# Mutating a minibinder against a Rubrobacteraceae phosphoesterase

The target was a phosphoesterase from Rubrobacteraceae, possibly one domain of a larger protein. Its site combined an acidic helix with neighboring strands and loops bearing hydrophobic and charged side chains.

Target sequence: MRVVVLADTHLPRRAKRLPEALTPHLEGADAILHAGDLMDLALLDELEDYAPTLAVRGNLDPPDVRLPESRELELAGVRIAMIHDSGRKEGRARRMRRRFPDARVVVFGHSHIPLLEDDGALMLLNPGSPTDRRRQPQHTFALLDLADGEVEARILALP

Starting binder, 88 residues: MFSEEERAALKEFRRAAFYLQDAYFARSPDHSADDIEALLREFRDPQAEVIRRTLSPEEAERVIAAIDRTVEKHLRFLASASPSFDAQ

Folding the sequences together gives this model.
Amino acid sequence: MRVVVLADTHLPRRAKRLPEALTPHLEGADAILHAGDLMDLALLDELEDYAPTLAVRGNLDPPDVRLPESRELELAGVRIAMIHDSGRKEGRARRMRRRFPDARVVVFGHSHIPLLEDDGALMLLNPGSPTDRRRQPQHTFALLDLADGEVEARILALP
Amino acid sequence: MFSEEERAALKEFRRAAFYLQDAYFARSPDHSADDIEALLREFRDPQAEVIRRTLSPEEAERVIAAIDRTVEKHLRFLASASPSFDAQ
């Protein structure tokens, strides 16, 4: 199972569309995870054109949109938690273990800072933003490859 | 390439699919995976009927094929995905 992981797309405010370089990855996706701050629900319609999409609510998303603050799910035997704001960098892993004690992977966003840390028990993943890099050198997204309870993650830069 | 009418019909179905799947993963026991499958199939048939009445035969065939691919993708996803919640 291949999963495309996005966050902080901020459409249409930061960009009118998703970057074209993202398209081949979306076309190859079995599922899409969005860690919040979509800002326009039309993005969910667009992502659903490619693959089944799950999202959580970010701090800038409208409250009437019935997105949960967090999710926990299992994909291909891998337990995944999603939350937009993982809190401060200091103690993040401890807070995420406490919040999601059964998670193998915690996917989050908010900072627009790509992060991939894995201690063998807990993987922390922020895909960054494909559209709103802030002070980062590149726009980014992530891929998860999931099989039989095993996970491999990559953060990919967009041109 | 889909026309504006074709895209509108397809968008309506895909939004319904998203909503149903979102409810399944929301830690609500209201729907099983079998319930979501049944609802997707139940939505598919009336939508296909409306599409055949409102679009040309060629347009209707393209849109219905896209809807059927959407159903297949969601069913394949549900076969390998589940909510991680207290009902173990």

The binder's first helix faced target D45, E48 and D49 and extended toward R71. Its third helix lay over target P52, and a short strand paired with the target backbone at E74.

All structures and binding effects described here were computed, not measured. Each trial mutated the incumbent, the best binder up to that point.

## Trial 1: A to D at position 26

Changing A to D at position 26 left predicted binding essentially unchanged. Both loop residues only grazed target R71, so the added negative charge formed no salt bridge. The starting design remained the incumbent.

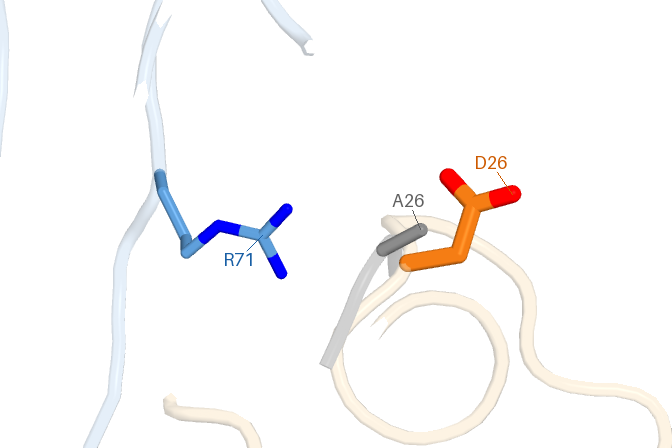
A to D at position 26 near target R71, with the old side chain gray, the new one orange and target residues blue. Here and below, any dashes link polar atoms that lie close in one sampled model; the text counts only contacts that most of the models share.

## Trial 2: F to R at position 18, K to R at position 73

Together, these mutations reduced predicted binding and were dropped. Binder F18, in the first helix, had rested against target L44, E48 and T53. Arginine lost T53 and formed a salt bridge with D45, but approached the similarly positive R66. Binder R73 kept lysine's hydrogen bond to the target Y50 backbone while shifting its packing from P52 to Y50. Neither effect was isolated.

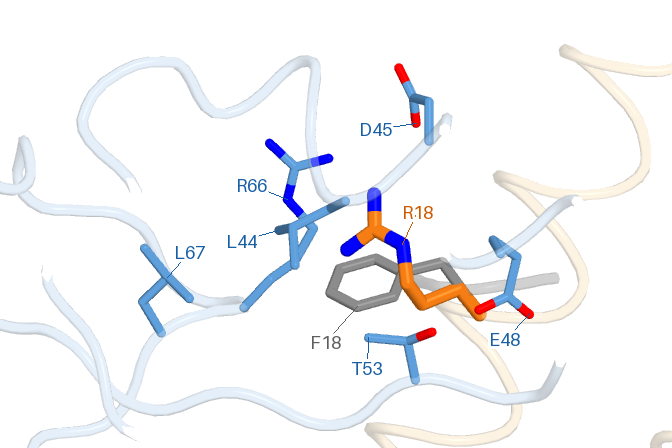
F to R at position 18, with target L44, D45, E48 and R66.

## Trial 3: K to W at position 73

Predicted binding was reduced by K to W at position 73, and lysine stayed. This third-helix residue had reached the target Y50 backbone while lying against P52. Tryptophan yielded no reliable model of the complex; its rigid ring may have been a poor substitute for a flexible hydrogen-bond donor.

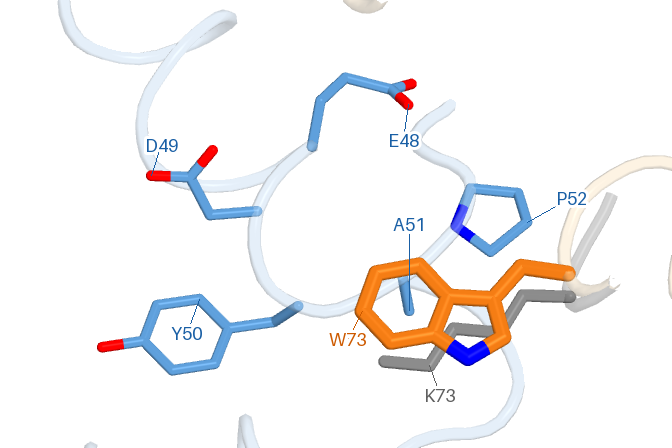
K to W at position 73, with target Y50 and P52.

## Trial 4: R to K at position 15, D to Y at position 22, F to L at position 77

This triple mutation greatly reduced predicted binding and was discarded. Binder R15 and D22 had formed salt bridges with target D45 and R71, while F77 had covered A31, P52, L54 and L75. Losing an acid or an aromatic ring could have mattered, but the mutant could not be placed confidently and the cause remained unresolved.

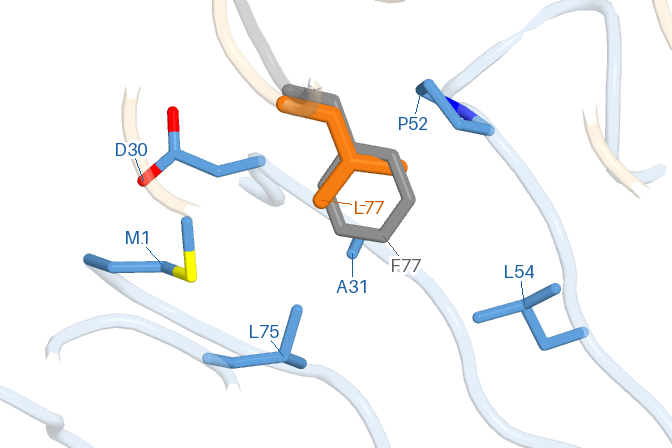
F to L at position 77, with target A31, P52, L54 and L75.

## Trial 5: R to H at position 14

With R to H at position 14, predicted binding improved, giving a new incumbent. Arginine in the first helix had lain against target E48 and D49, forming a salt bridge with the latter. Histidine lost that bridge but touched D45 as well. Binder K11 lost its bridge to D45, while K73 gained contact with target Y50. A compact fit along the acidic helix apparently outweighed charge pairing.

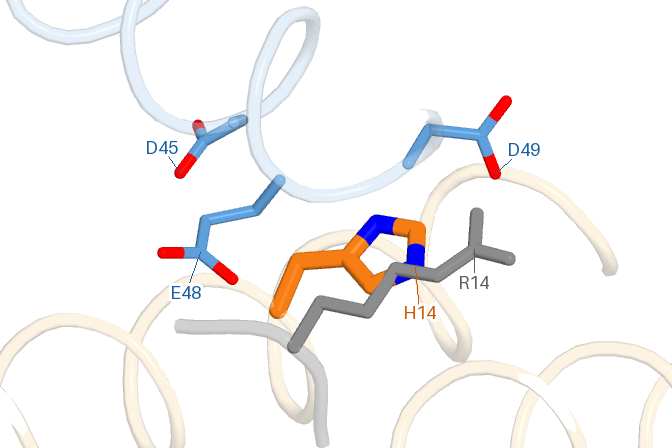
R to H at position 14, with target D45, E48 and D49.

## Trial 6: F to R at position 18

On its own, F to R at position 18 sharply reduced predicted binding and was rejected. Phenylalanine had contacted target L44, E48, T53 and L67, whereas arginine gave no dependable bound structure. A charged group probably suited this partly hydrophobic pocket poorly.

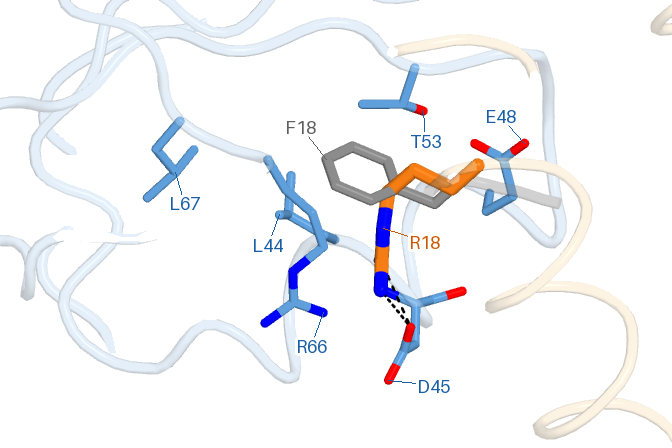
F to R at position 18, with target L44, E48, T53 and L67.

## Trial 7: R to V at position 15, F to K at position 18, D to E at position 22

Predicted binding was greatly reduced by these mutations, and none was kept. Valine lost binder R15's bridge to target D45, while E22 preserved the bridge to R71. Binder K18 hydrogen-bonded to the target T53 backbone but left L44 and L67 and approached positive R71. Binder F77 also lost target L54. Weaker hydrophobic packing was a plausible cause, though no single mutation could be blamed.

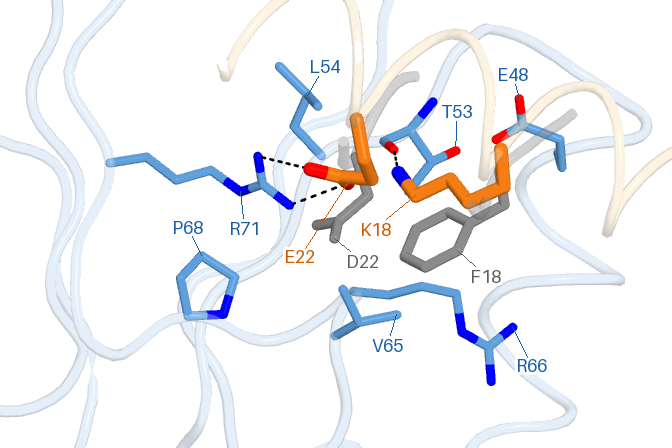
F to K at position 18 and D to E at position 22, with target T53, R66 and R71.

## Trial 8: R to F at position 27

Replacing R with F at position 27 reduced predicted binding, so arginine remained. The loop's salt bridge to target E72 disappeared, and the ring found no lasting partner. A new bridge between binder D22 and target R66 evidently did not compensate.

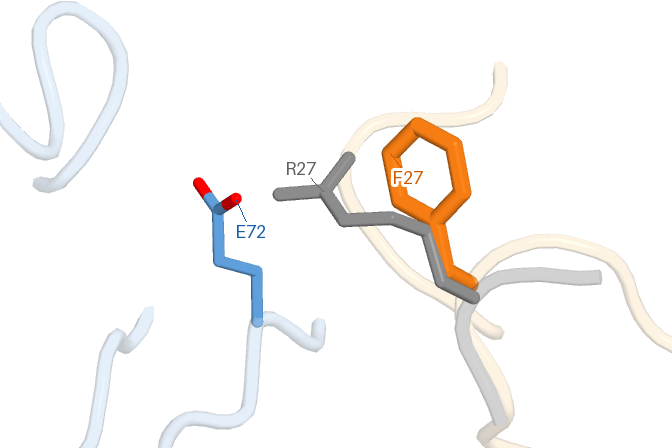
R to F at position 27, with target E72.

## Trial 9: F to Y at position 18

The mutation F to Y at position 18 reduced predicted binding and was set aside. Tyrosine retained target L44, E48 and T53 but traded L67 for R66, hydrogen-bonding to its backbone. Binder R15 approached that positive residue, and F77 lost target L54. Even an added hydroxyl seemed to disturb the fit.

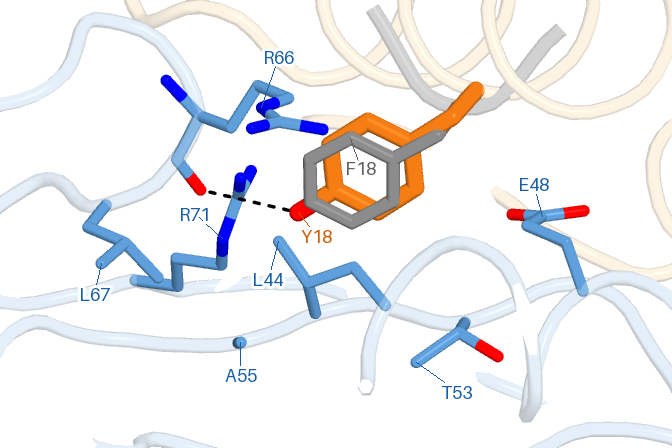
F to Y at position 18, with target L44, T53, R66 and L67.

## Trial 10: F to I at position 25, P to V at position 83

A large reduction in predicted binding followed this pair, which was dropped. Binder F25 had ended the first helix against target L54 and L73, whereas P83 in the strand only brushed E72 and L73. No trustworthy complex emerged. Loss of the ring or altered strand geometry might have been responsible.

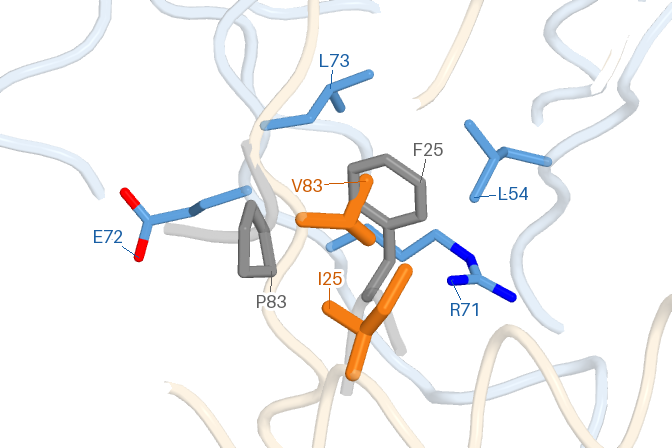
F to I at position 25 and P to V at position 83, with target L54, E72 and L73.

## Trial 11: K to R at position 73, S to K at position 82, D to S at position 86

These mutations improved predicted binding, and all entered the incumbent. Binder R73 extended its hydrogen bonding to the backbones of both target D49 and Y50. In the strand, K82 kept serine's backbone pairing with target E74 and added a salt bridge to it. Binder S86, replacing a loop aspartate with no stable contact, hydrogen-bonded to target E72 and touched P101. The changes plausibly complemented this acidic surface, but their contributions were not separated.

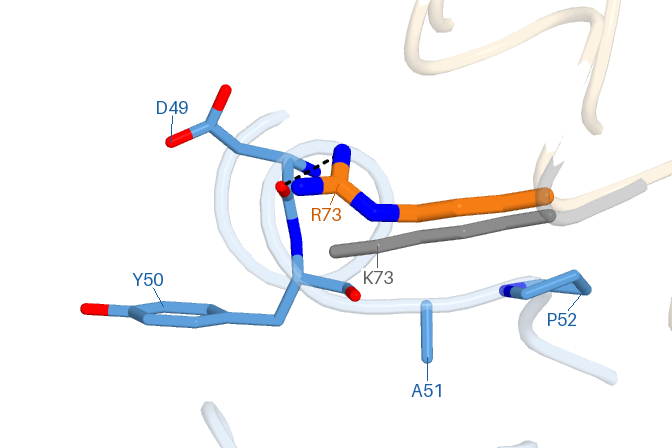
K to R at position 73, with target D49, Y50 and P52.

## Trial 12: K to R at position 11, F to E at position 18

Predicted binding was greatly reduced by this combination, and the incumbent stood. Binder R11 lay against target D45 as lysine had. Binder E18 formed a salt bridge with target R66, but abandoned phenylalanine's packing and sat near negative D45 and E48. Repulsion and lost hydrophobic contact were the likelier causes.

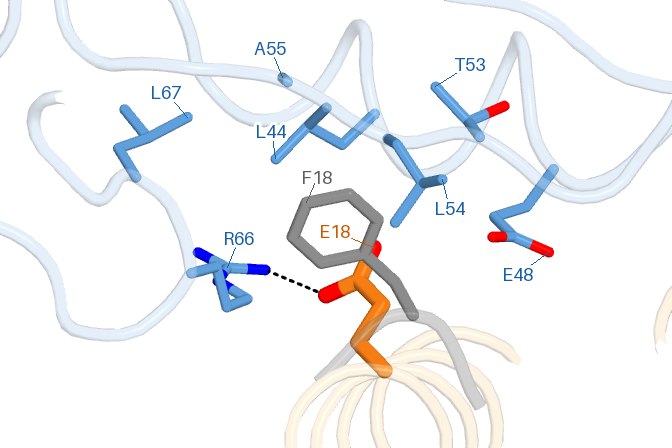
F to E at position 18, with target L44, E48, R66 and L67.

## Trial 13: F to I at position 18

Substituting I for F at position 18 reduced predicted binding, and phenylalanine was retained. Isoleucine touched target E48 and R66 but missed L44, T53 and L67, and binder R15 lost its bridge to D45. Hydrophobicity alone seemed insufficient without the ring's shape and reach.

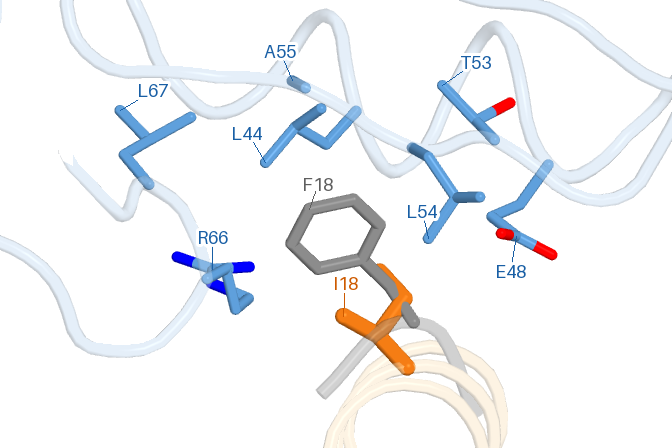
F to I at position 18, with target L44, E48, T53 and R66.

## Trial 14: H to R at position 14, K to R at position 82

The two arginines reduced predicted binding and were not adopted. Binder R14 regained its bridge to target D49 but lost histidine's hydrogen bond to the D45 backbone. Binder R82 kept the strand pairing but lost the salt bridge to target E74. Either could have contributed, although trial 5 had already favored histidine at position 14.

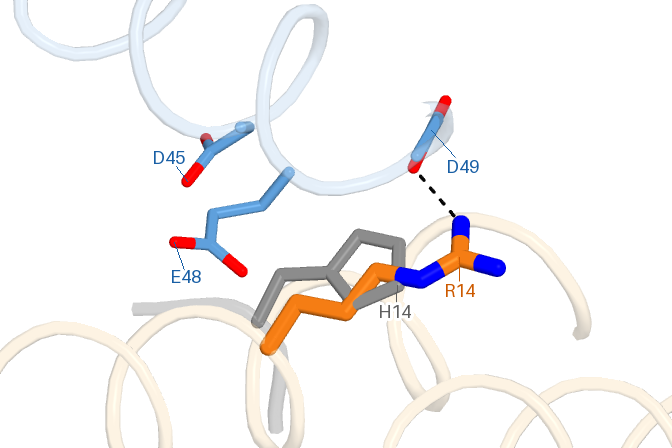
H to R at position 14, with target D45, E48 and D49.

## Trial 15: R to H at position 15

Changing R to H at position 15 improved predicted binding, and the mutant became the incumbent. Arginine's salt bridge to target D45 gave way to only a glancing contact, and binder F18 lost target E48. These contacts did not explain the gain.

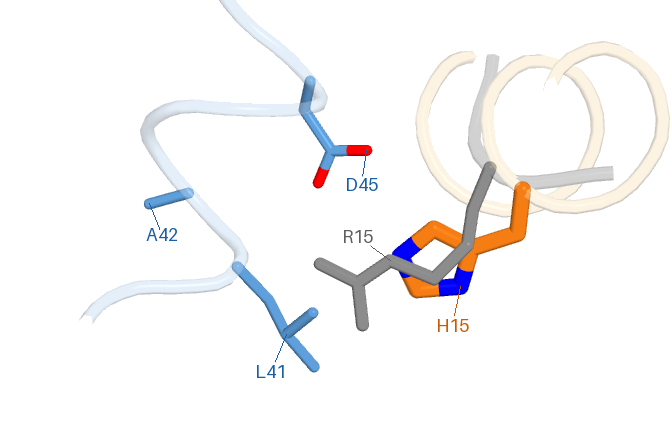
R to H at position 15, with target L41, A42 and D45.

## Trial 16: F to R at position 18

In this background, F to R at position 18 greatly reduced predicted binding and was discarded. Arginine kept target L44 and bridged to D45, but lost T53 and L67 and lay near positive R66. Binder F77 also lost target L54. The salt bridge apparently could not replace the ring's packing.

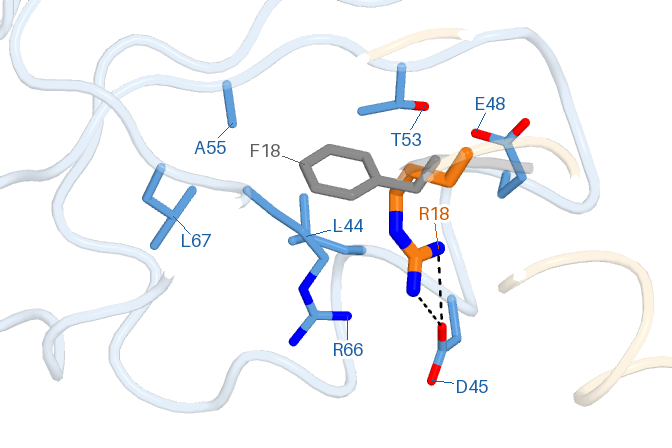
F to R at position 18, with target L44, D45, R66 and L67.

## Trial 17: K to A at position 11, F to R at position 18

Predicted binding was sharply reduced with this pair, leaving the incumbent in place. Alanine gave up most of binder K11's contact with target D45. Binder R18 bridged to D45 and hydrogen-bonded to the target L44 backbone, but again lost T53 and L67 and neighbored R66. Since arginine alone had caused a large reduction, alanine's effect was unclear.

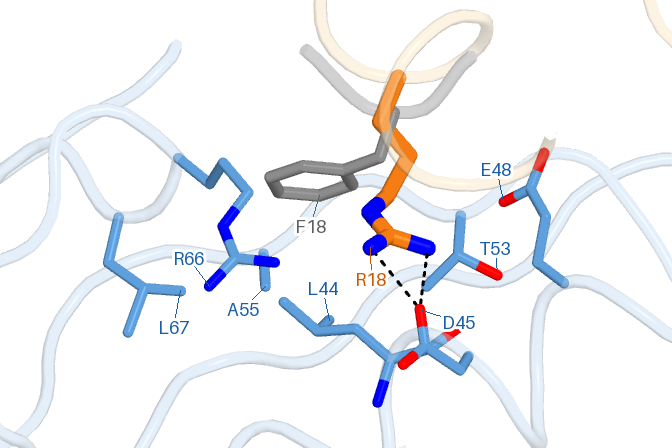
F to R at position 18, with target L44, D45, T53 and R66.

## Trial 18: Q to M at position 21, S to A at position 84

This pair improved predicted binding and was carried forward. In the first helix, methionine lost glutamine's hydrogen bond to the target T53 backbone and only skimmed L54. Binder A84 kept serine's loop contact with target L73 and added E72. Binder F18 gained target A55, while R27 lost its bridge to E72. Better nonpolar packing may have helped, but neither mutation was tested alone.

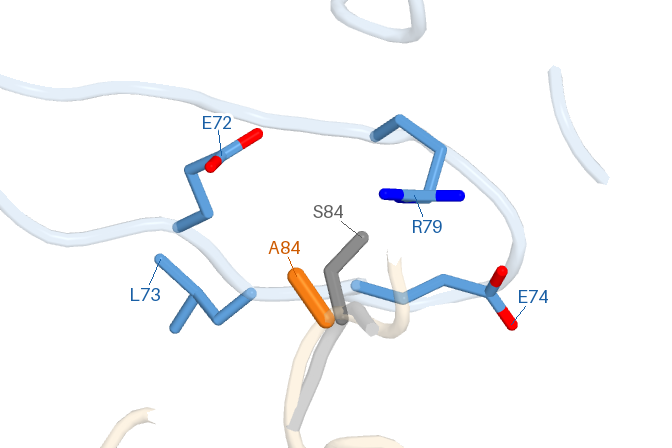
S to A at position 84, with target E72, L73, E74 and R79.

## The final design

The best design overall combined the mutations of trials 5, 11, 15 and 18. Its predicted binding was greatly improved over the start, and its interface was modelled with confidence.

Final binder: MFSEEERAALKEFHHAAFYLMDAYFARSPDHSADDIEALLREFRDPQAEVIRRTLSPEEAERVIAAIDRTVERHLRFLASAKPAFSAQ

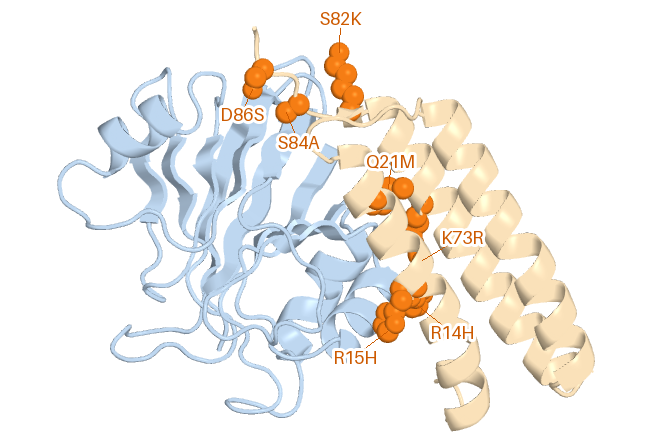
The final complex, with the target pale blue, the binder pale orange and side chains differing from the start as orange spheres.

## What the target wanted from a binder

The predictions favored phenylalanine at binder position 18, against target L44, T53, A55 and L67. Charged residues, tyrosine and isoleucine all fared worse there. Binder F25 and F77 covered the hydrophobic surface around target L54, L73 and L75, although their replacements were tested only in combination.

Along the target's acidic helix, the predictions preferred histidine to arginine at binder positions 14 and 15. Position 73 suited a flexible, positive donor reaching the target Y50 backbone. Binder D22 paired with target R71, and binder H74 hydrogen-bonded to target E48. Near the strand, the favored combination had binder K82 bridging to target E74 and a small A84 against target L73.

The modelled results argued against tryptophan at position 73, phenylalanine in place of binder R27 and, above all, trading the ring at position 18 for a salt bridge.